Side chains at the interface of a minibinder and a pyrophosphokinase

The binder covers a surface of 2-amino-4-hydroxy-6-hydroxymethyldihydropteridine pyrophosphokinase made largely of loops, with hydrophobic side chains and exposed backbone at its center and charged residues around the rim. The 63-residue minibinder lays two helices and an N-terminal tail over this patch. All structures and binding effects here are predictions, not measurements.

Target sequence: MHRVFLSIGSNIGEKEKNCLQAIAILEQSGLIINKKSSIYITKPWGFKNQPDFANMAVEAFTDFDPRELLQLIKKIEKQMGRKSTIKYGPRIIDIDIIFYDNLIYESENLNIPHPLMHKRYFVLKPLVEIAPDFVHPVLGLTIKELFDNL

Starting binder sequence: MKLPKIDDEEDYLLYFKGLRKVAKAYAKANGGRNDRESLHAIKDEFFAAFRPVLEERAAKRAQ

Predicted starting complex, target first:
Amino acid sequence: MHRVFLSIGSNIGEKEKNCLQAIAILEQSGLIINKKSSIYITKPWGFKNQPDFANMAVEAFTDFDPRELLQLIKKIEKQMGRKSTIKYGPRIIDIDIIFYDNLIYESENLNIPHPLMHKRYFVLKPLVEIAPDFVHPVLGLTIKELFDNL
Amino acid sequence: MKLPKIDDEEDYLLYFKGLRKVAKAYAKANGGRNDRESLHAIKDEFFAAFRPVLEERAAKRAQ
């Protein structure tokens, strides 16, 4: 089993339900969800017609390797985005792999840890809630310290 | 503890990619793990070596 941290976000439709639905599908697919952050609602920075964002983080355990986990994530995103049975458009979900154990992994399609995660309030805020003491394997700072550097 | 101040996003990504490679190589040499003190030293040393690259790139943009 590998310890992973995922960032989950939605800004269309039933945002909170979309995030919770993504977690349910991940669990049904074999991930063991150990911790879930609160859902953080962030307003657009000032323009009308832009939906609020819902963001959360999860700590999970998986036997999937990094590429298998990415493929599962893309499948879930496509399924939720392709469920156009909602008359007014598809639901959008974004699931990002933030950490996979202490792995430092780079490929054309996948970078772990995510290169800009530590610059993003909507990634760090939920992570601080569930894993303040986790040490970034490249930067050598805890999640709490990274959050304080924002 | 502070992150280096690199304002340009492309410069930051170049810095991060370089640091990532050094951190990965160090971890491989140490059984797949880096401790905090080693990462801090690696980060500081790499930034000092990278600073001239930042300065050269900034000068090029000002031209």

Below, residues numbered above 100 belong to the target, and the rest to the binder. Each mutant is built on the running best and compared with it.

The first mutant combines M1N and R36F. Met1, in the tail, rests on Leu141 and hydrogen-bonds through its backbone to Asn149. Arg36, in helix 2, touches Val135, hydrogen-bonds to the Gly140 backbone and forms a salt bridge with Glu145. The mutant ranks far worse. No reliable bound structure emerges, but phenylalanine cannot make arginine's polar contacts, which is a plausible cause.

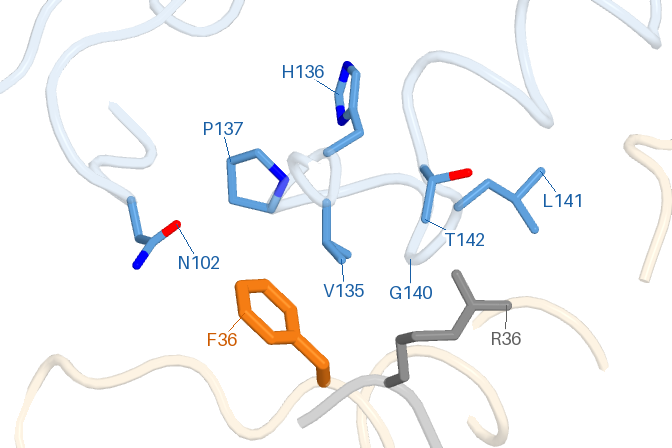
R36F is shown near Val135, Gly140 and Leu141, with the old side chain gray, the new one orange and target residues blue. In every panel, a dashed line is a polar contact in that particular model; only those that persist from model to model count as bonds in the text.

Next come A27R in helix 1 and K43R in helix 2. Ala27 has no lasting contact with the target, and Lys43 only grazes Leu139. This pair ranks better and becomes the running best. Arg27 lies against Ile104 and hydrogen-bonds to the Asn102 backbone, while Arg43 bonds to the Leu139 backbone. Arginine's reach and hydrogen-bond donors probably suit these exposed carbonyls, though neither substitution can be credited alone.

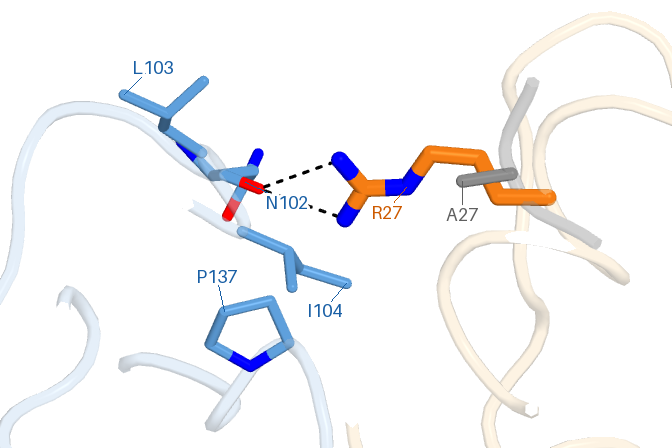
A27R is shown with Asn102, Leu103 and Ile104.

L19R and K21R both fall in helix 1, where Leu19 touches Val138 and Lys21 has no settled target partner. The result ranks far worse. Arg19 contacts Val138 and Leu139 and bonds to their backbones, Arg21 just brushes Glu106, and Arg43 loses its bond to Leu139. The new hydrogen bonds may not repay the cost of putting a charge against a hydrophobic patch.

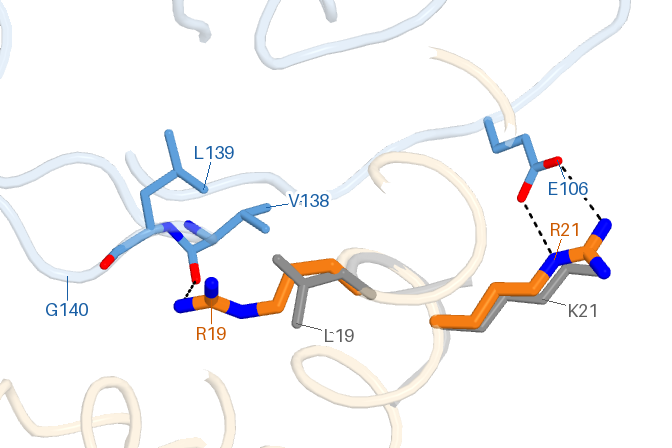
L19R and K21R are shown with Glu106, Val138 and Leu139.

R27S and R36P replace the arginine that reaches Asn102 and Ile104 and the one that reaches Val135, Gly140 and Glu145. Together they rank worse. Ser27 and Pro36 only skim the target, and the hydrogen bonds and salt bridge of both arginines disappear. The replacements are probably too short, and proline may also disturb helix 2.

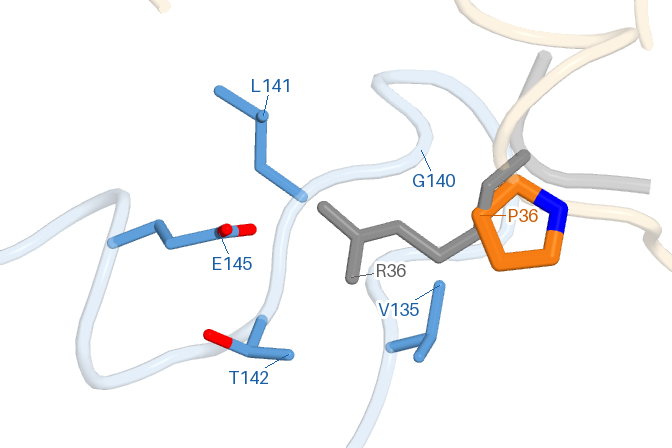
R36P is shown with Val135, Gly140 and Glu145.

Y12K and L13V alter neighbors in helix 1. Tyr12 lies against Leu116, His118 and Lys119 and hydrogen-bonds to His118, while Leu13 covers Pro115 and Leu116. This mutant ranks far worse, and its placement on the target is uncertain. Lys12 might be repelled by Lys119, and valine is shorter than leucine and less suited to a helix.

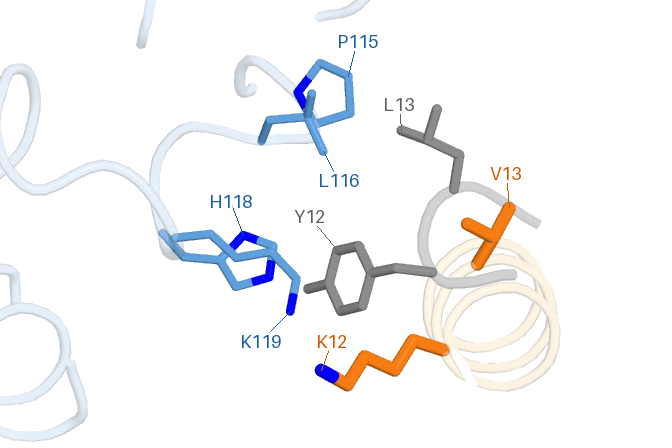
Y12K and L13V are shown with Pro115, Leu116, His118 and Lys119.

L13V is now paired with L19F, changing the leucine on Pro115 and Leu116 and the leucine on Val138. Again the design ranks far worse, with no dependable model of the complex. Suspicion falls on Val13, shared with the previous mutant, although a bulky Phe19 could also crowd the interface.

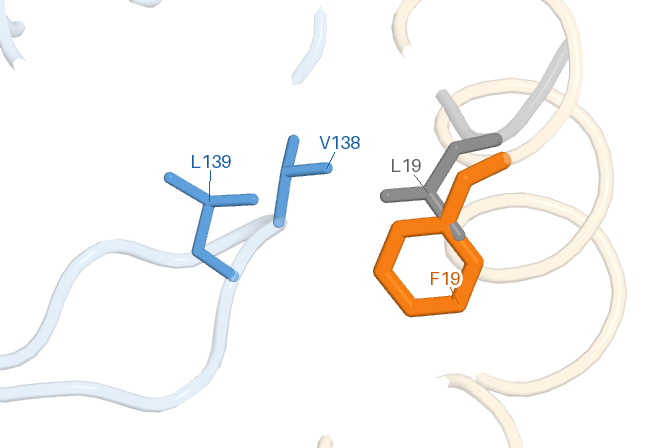
L19F is shown with Val138 and Leu139.

R20F and K24M act on the face of helix 1 that meets Ile104. Both old residues touch it, and Lys24 bonds to its backbone. Arg20 also forms a salt bridge with Glu106 and a hydrogen bond with Asn111. The pair ranks far worse. Phe20 spreads over Ile104, Tyr105, Glu106, Ile112, Pro113 and Val138, and Met24 still touches Ile104, but the polar bonds are gone. Broader packing apparently cannot replace them beside an acidic residue.

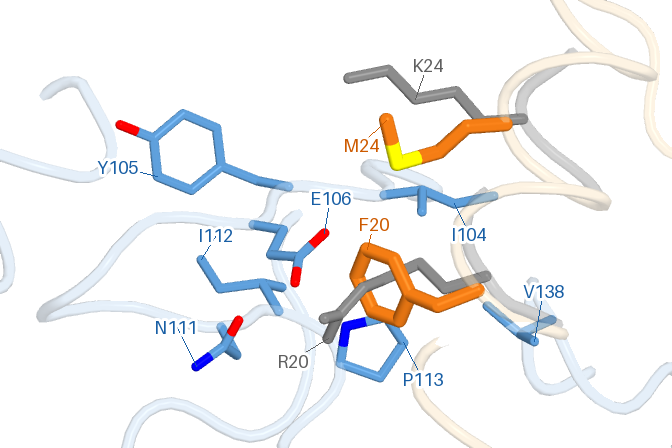
R20F and K24M are shown with Ile104, Glu106, Asn111 and Pro113.

The next mutant carries A23R and L39T. Ala23, in helix 1, sits against Val138, and Leu39, in helix 2, against Gly140. It ranks far worse than the running best. Arg23 leaves Val138 to touch Ile104 and bond to the Pro137 backbone, while Thr39 stays on Gly140. A snug site for alanine may not accommodate arginine, and threonine may weaken helix 2.

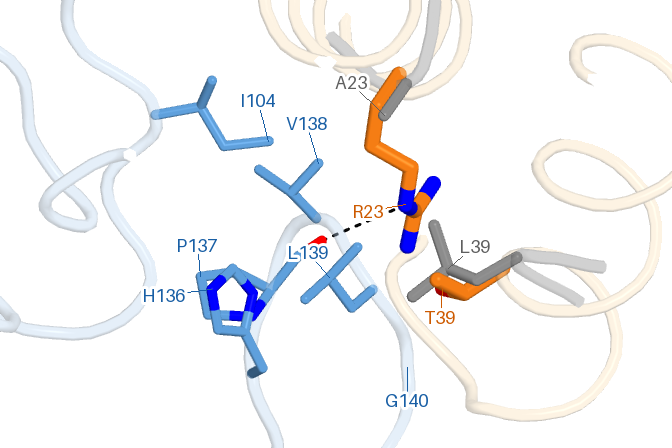
L39T and A23R are shown with Ile104, Pro137, Val138 and Gly140.

K24R and L39F enlarge the lysine that touches and bonds to Ile104 and the leucine over Gly140. The ranking is about the same, so neither is kept. Arg24 reproduces the lysine's contacts and Phe39 adds Val138, but Ala23 loses Val138, Arg36 loses Val135, and Arg20 no longer bonds to Asn111. Gains and losses may simply cancel.

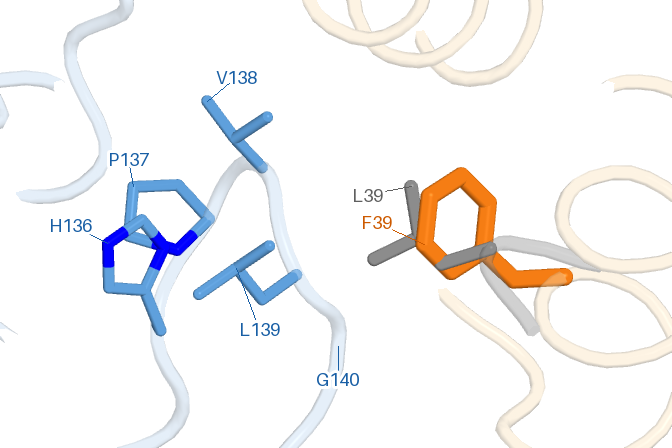
L39F is shown with Val138, Leu139 and Gly140.

Y12D comes with D44E. Tyr12 contacts Leu116, His118 and Lys119, whereas Asp44, in helix 2, makes no regular contact. The mutant ranks better, and both substitutions join the running best. Asp12 keeps the hydrogen bond to His118 and still touches Lys119, while Glu44 stays clear of the target. Elsewhere, Lys24 takes over the Glu106 salt bridge from Arg20. A negative charge probably suits the histidine and lysine, though Glu44 could help by stabilizing its helix.

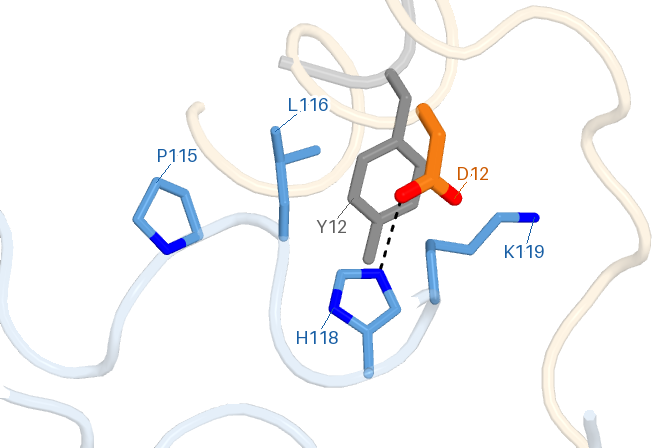
Y12D is shown with Leu116, His118 and Lys119.

K24R returns alongside R36S. Lys24 now touches Ile104 and pairs with Glu106, and Arg36 still spans Val135, Gly140 and Glu145. This combination ranks worse. Arg24 preserves the lysine's contacts, whereas Ser36 retains only the bond to the Gly140 backbone. The missing salt bridge and Val135 contact are the likelier cause.

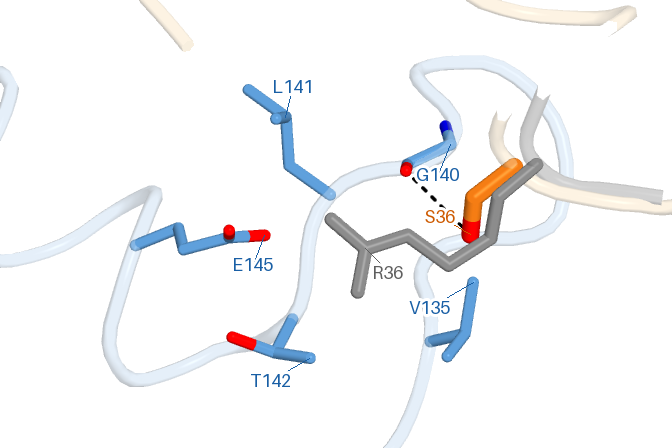
R36S is shown with Val135, Gly140 and Glu145.

L13W and R27F put aromatic rings in place of the leucine on Pro115 and Leu116 and the arginine on Asn102 and Ile104. The design ranks far worse. Trp13 touches Pro115 but not Leu116, and Phe27 merely grazes Asn102, with no hydrogen bond. Both side chains seem to fit poorly, so the blame cannot be divided.

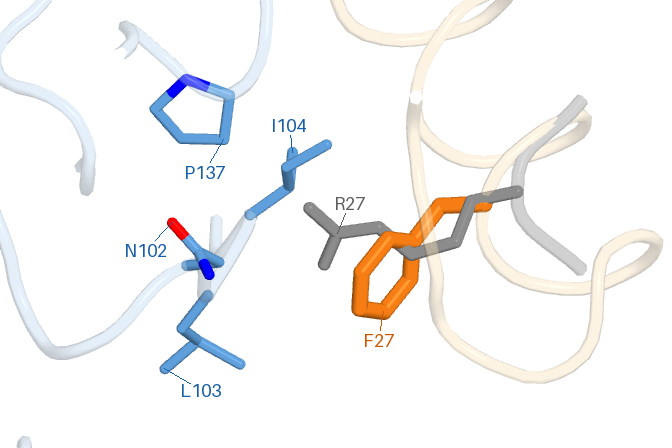
R27F is shown with Asn102 and Ile104.

K5Y changes a tail lysine that brushes Asn149, and L39I changes the leucine over Gly140. Their combination ranks worse. Tyr5 finds no stable partner, while Ile39 touches both Leu139 and Gly140. The contacts do little to explain the drop, though isoleucine, branched near the backbone like threonine, may suit helix 2 less well.

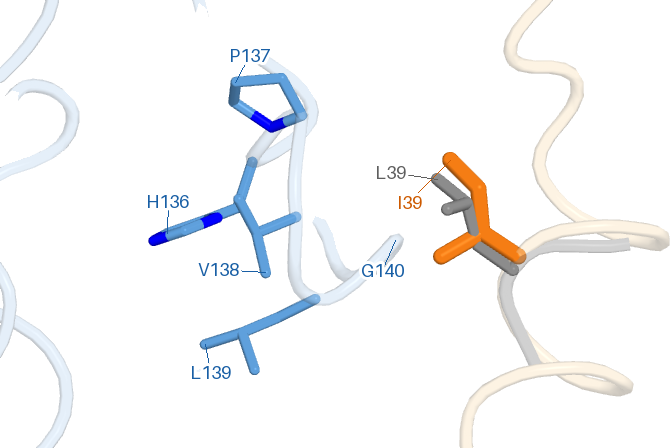
L39I is shown with Leu139 and Gly140.

M1Q is combined with R36F, altering the methionine on Leu141 and Asn149 and the arginine on Val135, Gly140 and Glu145. This mutant ranks far worse. Gln1 keeps the methionine's contacts, and Phe36 lies on Val135 and Gly140 without the hydrogen bond or salt bridge. Every replacement of Arg36 has accompanied a decline, which suggests that its charge and reach matter.

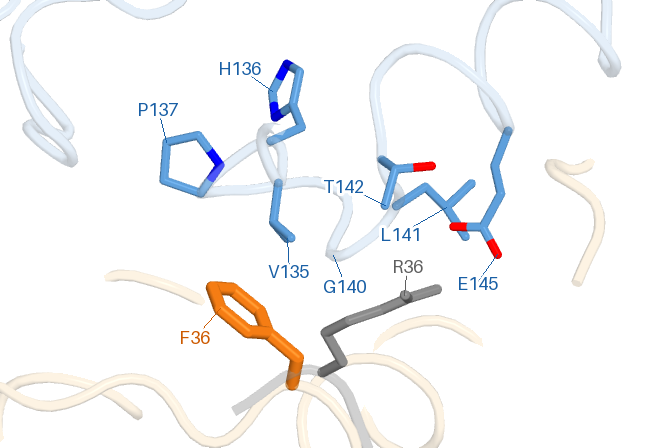
R36F is shown with Val135, Gly140 and Glu145.

D12Y and K24R replace the aspartate at His118 and Lys119 and the lysine at Ile104 and Glu106. The pair ranks worse. Tyr12 regains its broader packing, including Leu116, and bonds to His118. Arg24 touches Ile104 but leaves Glu106, which pairs with Lys17 and Arg20 instead. Since K24R earlier appeared in a mutant with little net change, this supports a preference for aspartate at position 12 without proving it.

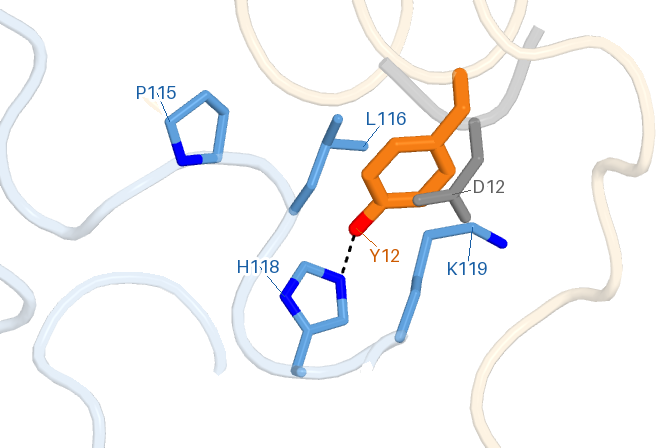
D12Y is shown with Leu116, His118 and Lys119.

N34F and L39F replace a loop asparagine that bonds to the Pro137 backbone and the leucine over Gly140. The mutant ranks about level with the running best and is not kept. Phe34 rests on Val135 and Gly140, and Phe39 on Val138 and Gly140, but Arg27 loses its contacts and Phe16 loses His118. Added hydrophobic contact probably just offsets these losses and the missing Pro137 bond.

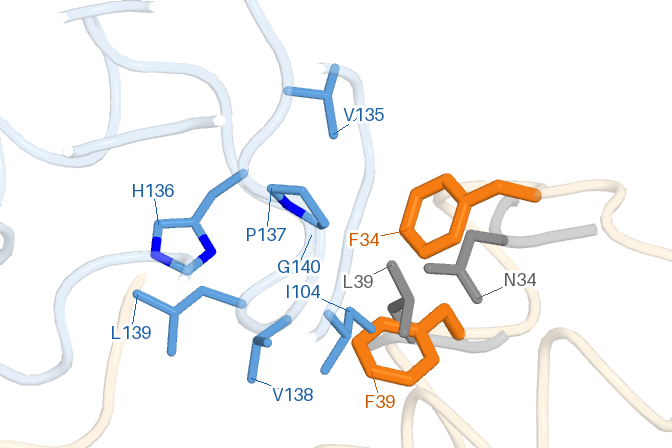
L39F and N34F are shown with Val135, Pro137, Val138 and Gly140.

The best design overall carries Y12D, A27R, K43R and D44E. It ranks far better than the starting binder, and its interface is predicted with confidence.

Final binder sequence: MKLPKIDDEEDDLLYFKGLRKVAKAYRKANGGRNDRESLHAIREEFFAAFRPVLEERAAKRAQ

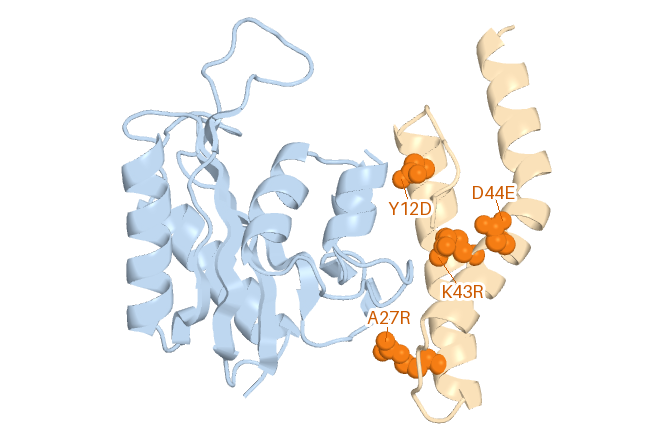
The final complex is shown with the target pale blue, the binder pale orange and the side chains that differ from the start as orange spheres.

Because the substitutions come in pairs, the lessons for single positions are inferences. The predictions favor a closely fitted hydrophobic center, with Leu13 on Pro115 and Leu116, and Leu19 and a small Ala23 on Val138. Phe16, never varied, lies among Pro115, His118, His136, Val138 and Leu139. Over Gly140, position 39 appears to accept leucine or phenylalanine.

Around this center, the predictions favor polar side chains matched to their partners. Arg20 and Lys24 provide positive charge near Glu106, Arg36 pairs with Glu145, and Arg27 and Arg43 reach the backbone at Asn102 and Leu139. Beside His118 and Lys119, a small acidic residue at position 12 seems preferable.

The predictions disfavor valine or tryptophan at position 13, arginine at 19 or 23, threonine or isoleucine at 39, and exchanging the arginines at 20, 27 or 36 for short or aromatic side chains. On this surface, touching more of the target is not enough to improve predicted binding, especially when it costs a well-placed salt bridge or hydrogen bond.